An antibody Fv against a TonB C-terminal domain-containing protein

The starting design was an antibody Fv that engaged its target, a TonB C-terminal domain-containing protein from Candidatus Desantisbacteria, with both chains. All structures and binding outcomes described here were predicted by computer, not measured.

Target: MGEAGGKGMTEQAEEEIIADVSDLDSPIRVIKYIGVECPFLSYKGMKGLILLKILIDGDGNPVRIEIIRNDLEQFPSFSENAIKAVRKWQFSKPMINNSPVCVWYILPIRFKG

Starting design: VH: EVQLVQSGAEVKKPGSSVKVSCKASGGTLNDYPASWVRQAPGQGLEWMGGILIVLDLVNYAQKFQGRVTITADESTSTAYMELSSLRSEDTAVYYCARGFDGLLTAFSGLDSWGQGTLVTVSS VL: NFMLTQPHSVSESPGKTVTISCTRSSGNIGSNNIYWYQQRPGSAPTTVIYRRNKRPSGVPDRFSGSIDSSSNSASLTISGLKTEDEADYYCQSRDRSLKSMVFGGGTKLTVL

Predicted starting complex, target first:
């Protein structure tokens, strides 16, 4: 199978099994947190919002991270270090009717200057 | 506790438009689903549409598609609903309300409600 | 694509318990979260139950929500009725296919 066919089929399978976060029994919570420290100290006064779209599996692991808004894209270390930190996070298990599901979760990271 | 403060009551003629504002204080609308719900006199609640400001994501109820426009100003944490081609049956109280769970891609349930804005459409 | 049907009115005496039903016309009631709103005359609605059976801060524990899969309905139960509970009550769920909110028709609760 070609690259286009294989990639499209994988994404279709993930979309079929990915639940809507609004249907979860309980909201997603961060259980294990690693701070995003270095670039914030280097860029005093910077303000902006970064939105990460995070695919969370049934065990609460972040398995895919996409940037869907980046007010600070001219300074790539902000988003790069945020993604590095979030990859090490643990989330609560997403459940519908007490069964584990996968969900997309949107995480806001605010830089207040 | 967030409070949603809406613009004042309006009297409009048929065929005109109305624009109602909803401003958050003590919190923000920007990264919560925000909805517009109306209630005609003696009638029930009816969802019109909603916005997620930081994503610029807007959904409209089918009934209002083509007549309702929902916009926002992120810097002031204010949402707007404009209803055009007004008719007498558009006489209602219009509420804004904010959802429970931060950033969502869907409009599910409502937590905080504005005080309502009476719009009267009469000739 | 579905409706939520509520009784038009219910009544009960102070101190007693009342149950307000909310029946879904198609699809499984348990597949989506259910929300309940209280609206006193002349006032904006307030949320008394979210996500099927949870209470917001400040809502007394005499308000409870439940699901009955066999009747495809949700229920709001108010025990220890007080005269201040006299209001209209609306259930609400999300229509996932239309990405919209669906409200029940509302129930007028009278406390005699």
């Amino acid at each position: 199978m070609g690259e286009a066919g294989g990639k499209g089929m994988t994404e279709q399978a993930e979309e079929e099994i990915i639940a809507d976060v609004s249907d979860l029994d309980s909201p997603i919570r961060v259980i294990k947190y690693i701070g995003v420290e270095c670039p914030f100290l280097s860029y005093k006064g910077m303000k902006g919002l970064i939105l990460l779209k995070i695919l969370i599996d049934g065990d609460g692991n972040p398995v895919r991270i996409e940037i869907i808004r980046n007010d600070l894209e001219q300074f790539p270390s902000f988003s790069e270090n945020a993604i590095k930190a979030v990859r090490k996070w643990q989330f609560s298990k997403p459940m519908i009717n007490n069964s584990p599901v996968c969900v997309w979760y949107i995480l806001p990271i605010r830089f207040k200057g | 506790e967030v409070q949603l403060v809406q613009s004042g009551a309006e009297v409009k003629k048929p065929g005109s438009s109305v624009k109602v504002s909803c401003k958050a204080s003590g919190g923000t609308l920007n990264d919560y689903p925000a909805s517009w719900v109306r209630q005609a006199p003696g009638q029930g609640l009816e969802w019109m549409g909603g916005i997620l400001i930081v994503l610029d994501l807007v959904n409209y109820a089918q009934k209002f598609q083509g007549r309702v426009t929902i916009t926002a100003d992120e810097s002031t944490s204010t949402a707007y609903m404009e209803l055009s081609s007004l008719r007498s049956e558009d006489t209602a109280v219009y509420y804004c309300a904010r959802g429970f769970d931060g950033l969502l891609t869907a409009f599910s349930g409502l937590d905080s409600w504005g005080q309502g804005t009476l719009v009267t459409v009469s000739s | 694509n579905f409706m939520l049907t509520q009784p038009h009115s219910v009544s009960e005496s102070p101190g007693k318990t009342v149950t307000i039903s909310c029946t879904r016309s198609s699809g499984n009631i348990g597949s989506n979260n259910i929300y309940w709103y209280q609206q006193r005359p002349g006032s904006a609605p307030t949320t008394v139950i979210y996500r099927r059976n949870k209470r917001p801060s400040g809502v007394p524990d005499r308000f409870s929500g439940s699901i009955d899969s066999s009747s495809n309905s949700a229920s709001l139960t108010i025990s220890g009725l007080k005269t201040e509970d006299e209001a209209d009550y609306y259930c609400q769920s999300r229509d996932r296919s239309l990405k919209s909110m669906v409200f029940g028709g509302g129930t007028k609760l009278t406390v005699l």

Residues are numbered sequentially along each chain, not by an antibody scheme. Heavy-chain Val54 and Leu55 of CDR-H2 and Leu103 of CDR-H3 covered a hydrophobic patch on the target's strands, formed by Leu49, Leu51, Ile68 and Ile106. Nearby, heavy-chain Asp31 and Glu74 made salt bridges with target Arg110 and Arg69, respectively. The light chain faced an acidic stretch of loop and helix running from target Asp20 to Pro27, which it held through asparagines and arginines. Each trial introduced mutations into the best design so far, called the parent sequence.

Following heavy-chain A106S in the first trial, the complex was predicted to be more stable. The alanine, in CDR-H3, had only grazed target Asp20 and Ser22, whereas the serine hydrogen-bonded to both. A hydroxyl probably suited this polar site because it supplied a bonding partner with little added bulk. The mutation was carried forward.

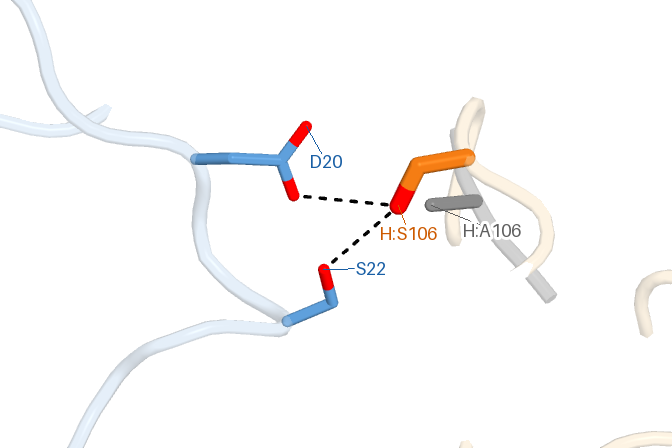
Heavy-chain A106S beside target Asp20 and Ser22, with the old side chain in gray, the new one in orange and target residues in blue. Dashes in these pictures mark polar contacts in a single prediction; some don't hold up in repeat predictions, and the text doesn't count them.

Predicted affinity for the heavy-chain L55D variant fell sharply. The CDR-H2 leucine had rested against target Leu51 and Ile68, and with aspartate there the antibody could not be placed reliably on the target. The likely cause was the cost of pressing a charged group against a nonpolar surface while giving up hydrophobic contact. Leucine was kept.

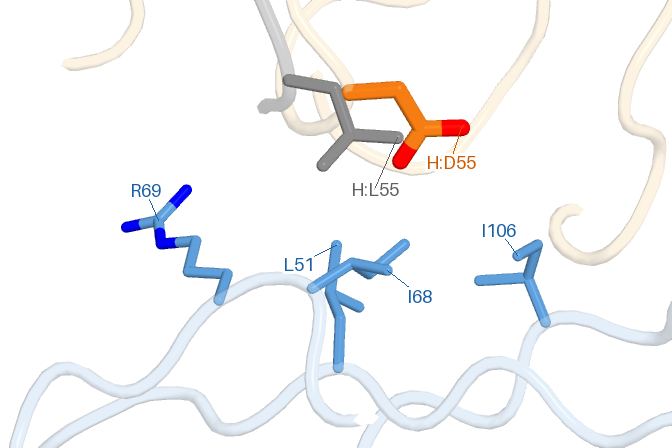
Heavy-chain L55D with target Leu51, Ile68, Arg69 and Ile106.

When heavy-chain L104W was made, the antibody was expected to bind about equally well. Leucine at this CDR-H3 position lay against target Val21 and Ser22, and tryptophan did the same. The larger ring was accommodated but found no new partner, and the parent sequence stood.

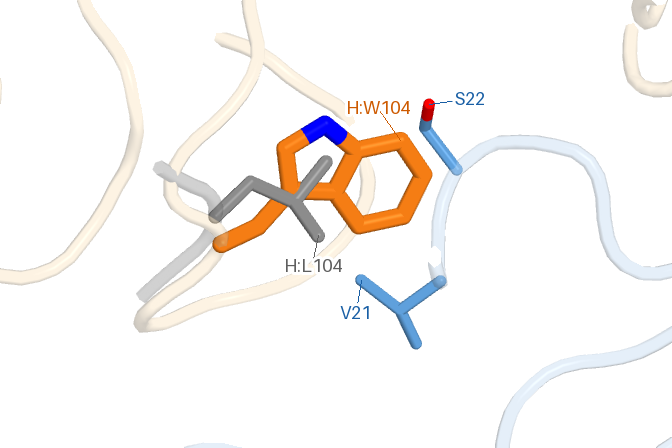
Heavy-chain L104W with target Val21 and Ser22.

As a result of heavy-chain V54E + light-chain R51D + light-chain K99Y, the modelled interaction was severely undermined. In the parent sequence, heavy-chain Val54 touched target Leu51 and hydrogen-bonded through its backbone to Arg69. Light-chain Arg51, in CDR-L2, leaned on target Pro27, while Lys99, in CDR-L3, had no lasting contact. The variant had no dependable binding geometry and was discarded. New carboxylates beside the hydrophobic patch and the acidic stretch were both plausible liabilities, but no mutation could be singled out.

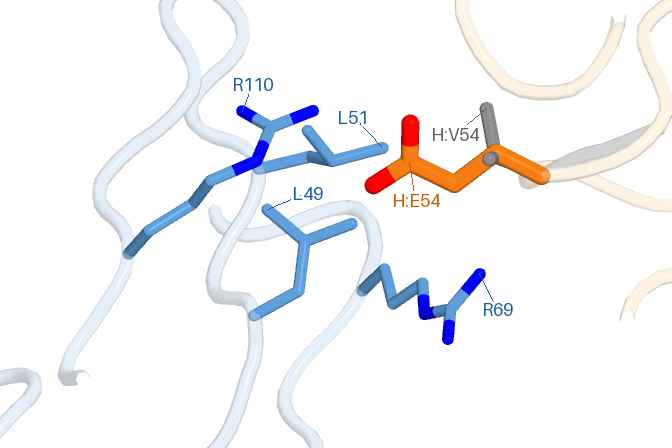
Heavy-chain V54E, with the variant laid onto the pose of the parent sequence, near target Leu49, Leu51, Arg69 and Arg110.

With heavy-chain L103F + heavy-chain S106K + light-chain N33F, predicted binding weakened greatly. Heavy-chain Leu103 had nestled against target Leu51, Ile106 and Pro108, and heavy-chain Ser106 had bonded to target Asp20 and Ser22. Light-chain Asn33, in CDR-L1, had hydrogen-bonded to the backbone of target Ser22 and Leu24. All three replacements were larger, so crowding and lost hydrogen bonds may together explain why no credible complex emerged. None was retained.

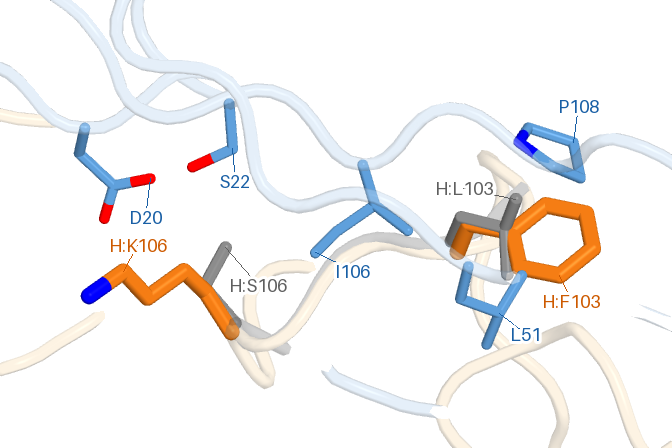
Heavy-chain L103F + S106K with target Asp20, Ser22, Leu51, Ile106 and Pro108.

Following light-chain S31N, the computed complex was about as stable as before. The CDR-L1 serine had brushed target Asp23, and the asparagine instead formed a hydrogen bond to target Asn97. That bond perhaps did little more than replace one to water, and the parent sequence was unchanged.

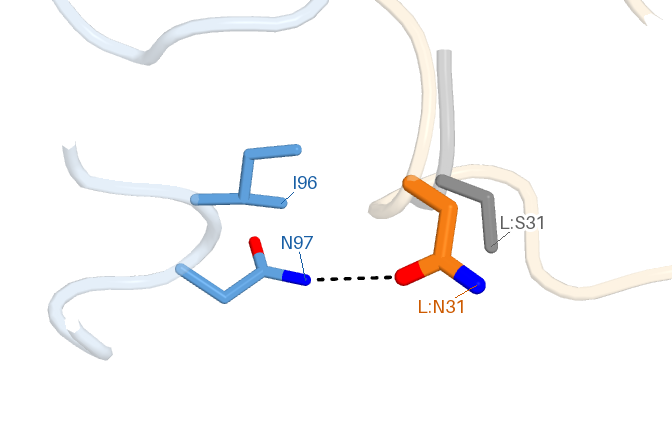
Light-chain S31N with target Ile96 and Asn97.

Predicted affinity for the heavy-chain L104A variant went up. Alanine gave up the leucine's packing against target Val21 and Ser22 and only skimmed Asp20 and Val21. Elsewhere, light-chain Arg51 gained hydrogen bonds to the backbone of target Val21 and Leu24, although light-chain Arg94 lost its salt bridge to target Asp20. Since tryptophan had also been tolerated, simple crowding seemed an unlikely explanation. The small side chain may instead have let neighboring residues settle more favorably. This variant became the parent sequence.

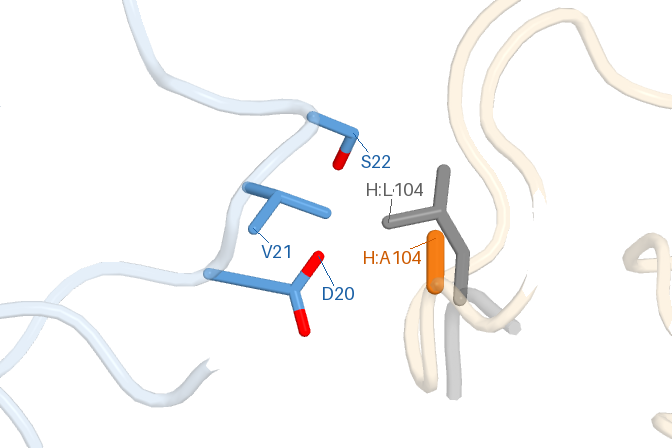
Heavy-chain L104A with target Asp20, Val21 and Ser22.

When heavy-chain G102P + light-chain N32H + light-chain R52K were made, the antibody was predicted to bind better. Neither heavy-chain position 102 in CDR-H3 nor light-chain position 32 in CDR-L1 held a persistent contact before or after, and the new CDR-L2 lysine preserved the arginine's salt bridge to target Asp25. Heavy-chain Val54 picked up contact with target Leu49. Proline can stiffen a loop, but the contacts explained little and the gain belonged to the set as a whole. All three mutations were carried forward.

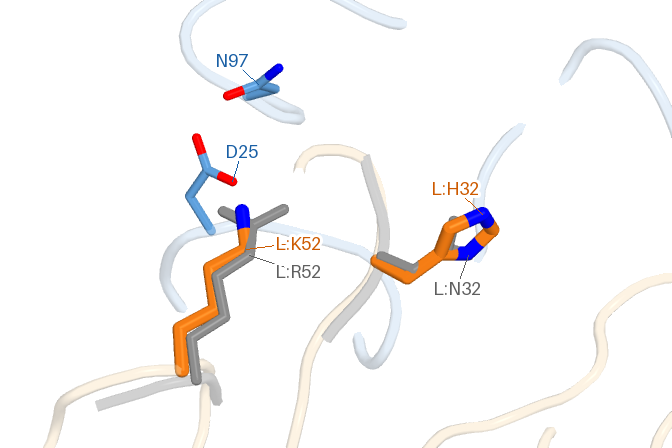
Light-chain R52K + N32H with target Asp25 and Asn97.

After light-chain R96K, the predicted interaction was essentially undisturbed. The CDR-L3 arginine had formed a salt bridge with target Asp23, whereas the lysine scarcely reached Glu15 and Glu16. Light-chain Lys52 also lost its bridge to target Asp25. New hydrogen bonds, from light-chain His32 to target Asp23 and from the light-chain Gly30 backbone to target Asn97, may have compensated. Arginine stayed.

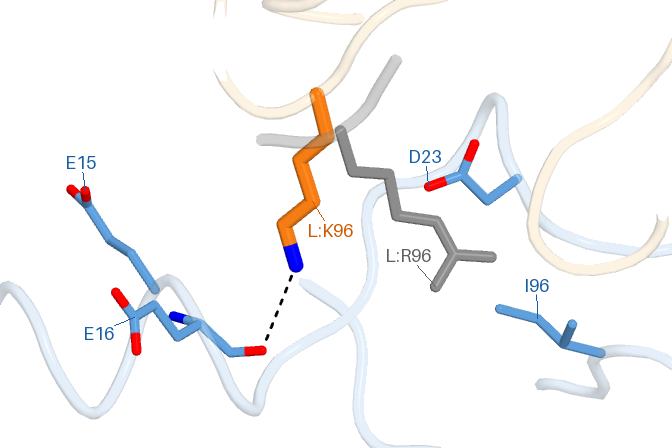
Light-chain R96K with target Glu15, Glu16, Asp23 and Ile96.

With heavy-chain S108A, computed binding held steady. Serine and alanine at this CDR-H3 position each made only glancing contact with target Ser22, suggesting that the hydroxyl contributed little. Several light-chain polar contacts rearranged without net effect, and the mutation was not adopted.

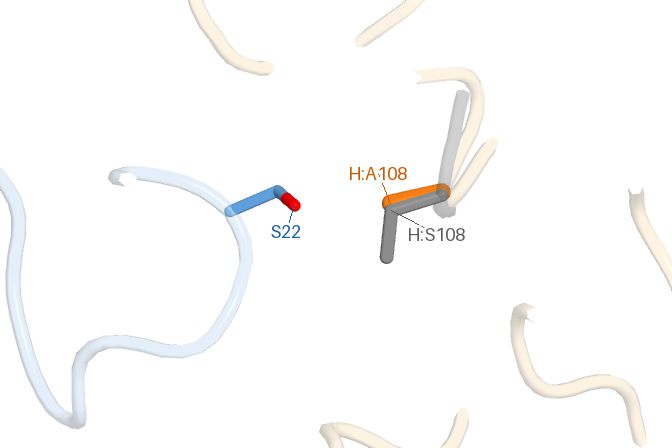
Heavy-chain S108A with target Ser22.

Following heavy-chain F100L, the modelled complex was about equally stable. Neither side chain engaged the target consistently from this CDR-H3 position, so the aromatic ring appeared dispensable for recognition. The parent sequence kept its phenylalanine.

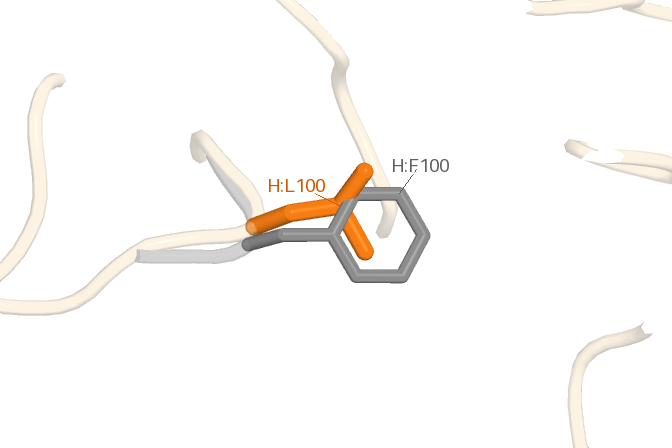
Heavy-chain F100L, with no target residue near enough to be drawn.

Predicted affinity for the heavy-chain T105M variant stayed about the same. The CDR-H3 threonine had hydrogen-bonded to target Asp20. Methionine bonded to that residue through its backbone and added packing against target Lys53 and Ile106, a gain possibly offset by the cost of ordering a flexible side chain. Threonine remained.

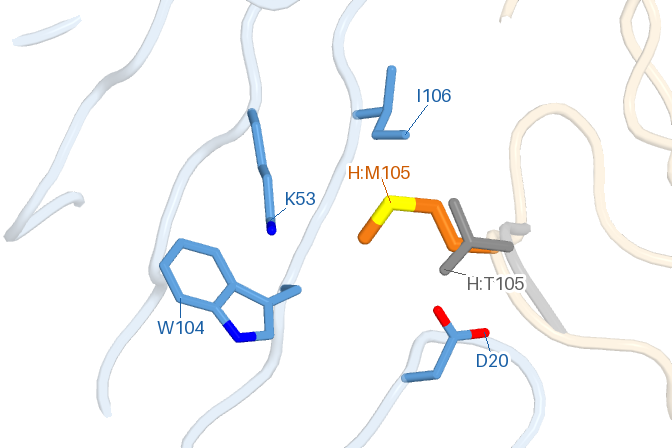
Heavy-chain T105M with target Asp20, Lys53, Trp104 and Ile106.

When heavy-chain D101K + light-chain S31I + light-chain R51Y were made, the antibody was expected to bind far worse. Light-chain Arg51 had hydrogen-bonded to the backbone of target Val21, Leu24 and Asp25 and lain against Ser26 and Pro27, and tyrosine maintained none of this. In CDR-H3, heavy-chain Asp101 had touched target Ser22, while the lysine merely grazed Pro27. Light-chain position 31 remained marginal, near target Ile96 and Asn97. Losing the guanidinium group, which can donate to several backbone carbonyls at once, was the likeliest cause, though the trial did not isolate it. The variant was set aside.

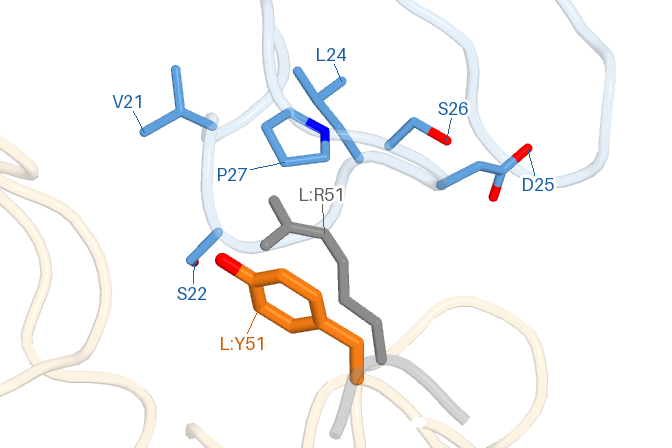
Light-chain R51Y with target Val21, Ser22, Leu24, Asp25, Ser26 and Pro27.

After heavy-chain V58T, the computed interaction was much as before. Valine and the similarly shaped threonine both lacked a stable target contact at this CDR-H2 position, which probably accounted for the indifference. The parent sequence was retained.

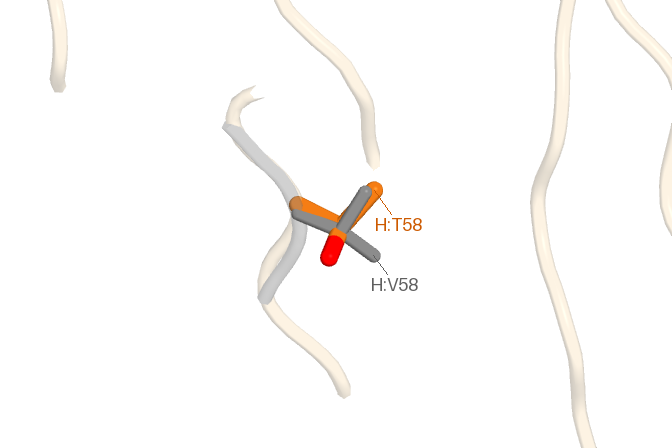
Heavy-chain V58T, with no target residue near enough to be drawn.

The best design overall combined heavy-chain G102P + L104A + A106S with light-chain N32H + R52K. It was predicted to bind far better than the starting design, and its interface was modelled with confidence.

Final design: VH: EVQLVQSGAEVKKPGSSVKVSCKASGGTLNDYPASWVRQAPGQGLEWMGGILIVLDLVNYAQKFQGRVTITADESTSTAYMELSSLRSEDTAVYYCARGFDPLATSFSGLDSWGQGTLVTVSS VL: NFMLTQPHSVSESPGKTVTISCTRSSGNIGSHNIYWYQQRPGSAPTTVIYRKNKRPSGVPDRFSGSIDSSSNSASLTISGLKTEDEADYYCQSRDRSLKSMVFGGGTKLTVL

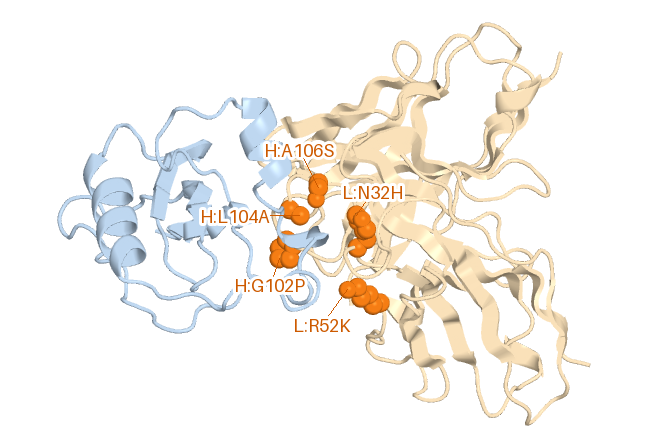
The whole final complex, with the target in pale blue, the antibody in pale orange and the side chains that differ from the start as orange spheres.

Against the target's strands, the predictions favored aliphatic side chains at heavy-chain positions 54, 55 and 103, covering target Leu51 and its hydrophobic neighbors. Heavy-chain Asp31 and Glu74 paired with target arginines alongside, though neither was varied. Against target Asp20 to Ser22, the preference was for small residues: serine at heavy-chain position 106 for hydrogen bonding, and alanine at 104, where bulk was tolerated but less favorable.

Along the rest of the acidic stretch, the favored design offered hydrogen-bond donors and positive charge. Light-chain Asn33 and Arg51 held the target backbone, while light-chain Lys52, Arg94 and Arg96 paired with target Asp25 and Asp23, although individual salt bridges appeared replaceable. The clearest thing to avoid was a carboxylate on the hydrophobic patch. Replacing light-chain Arg51, or enlarging heavy-chain positions 103 and 106 together with light-chain position 33, was also disfavored, on the evidence of combined mutations only. Single changes at the fringe of the interface left predicted binding about where it was, even when they added a contact.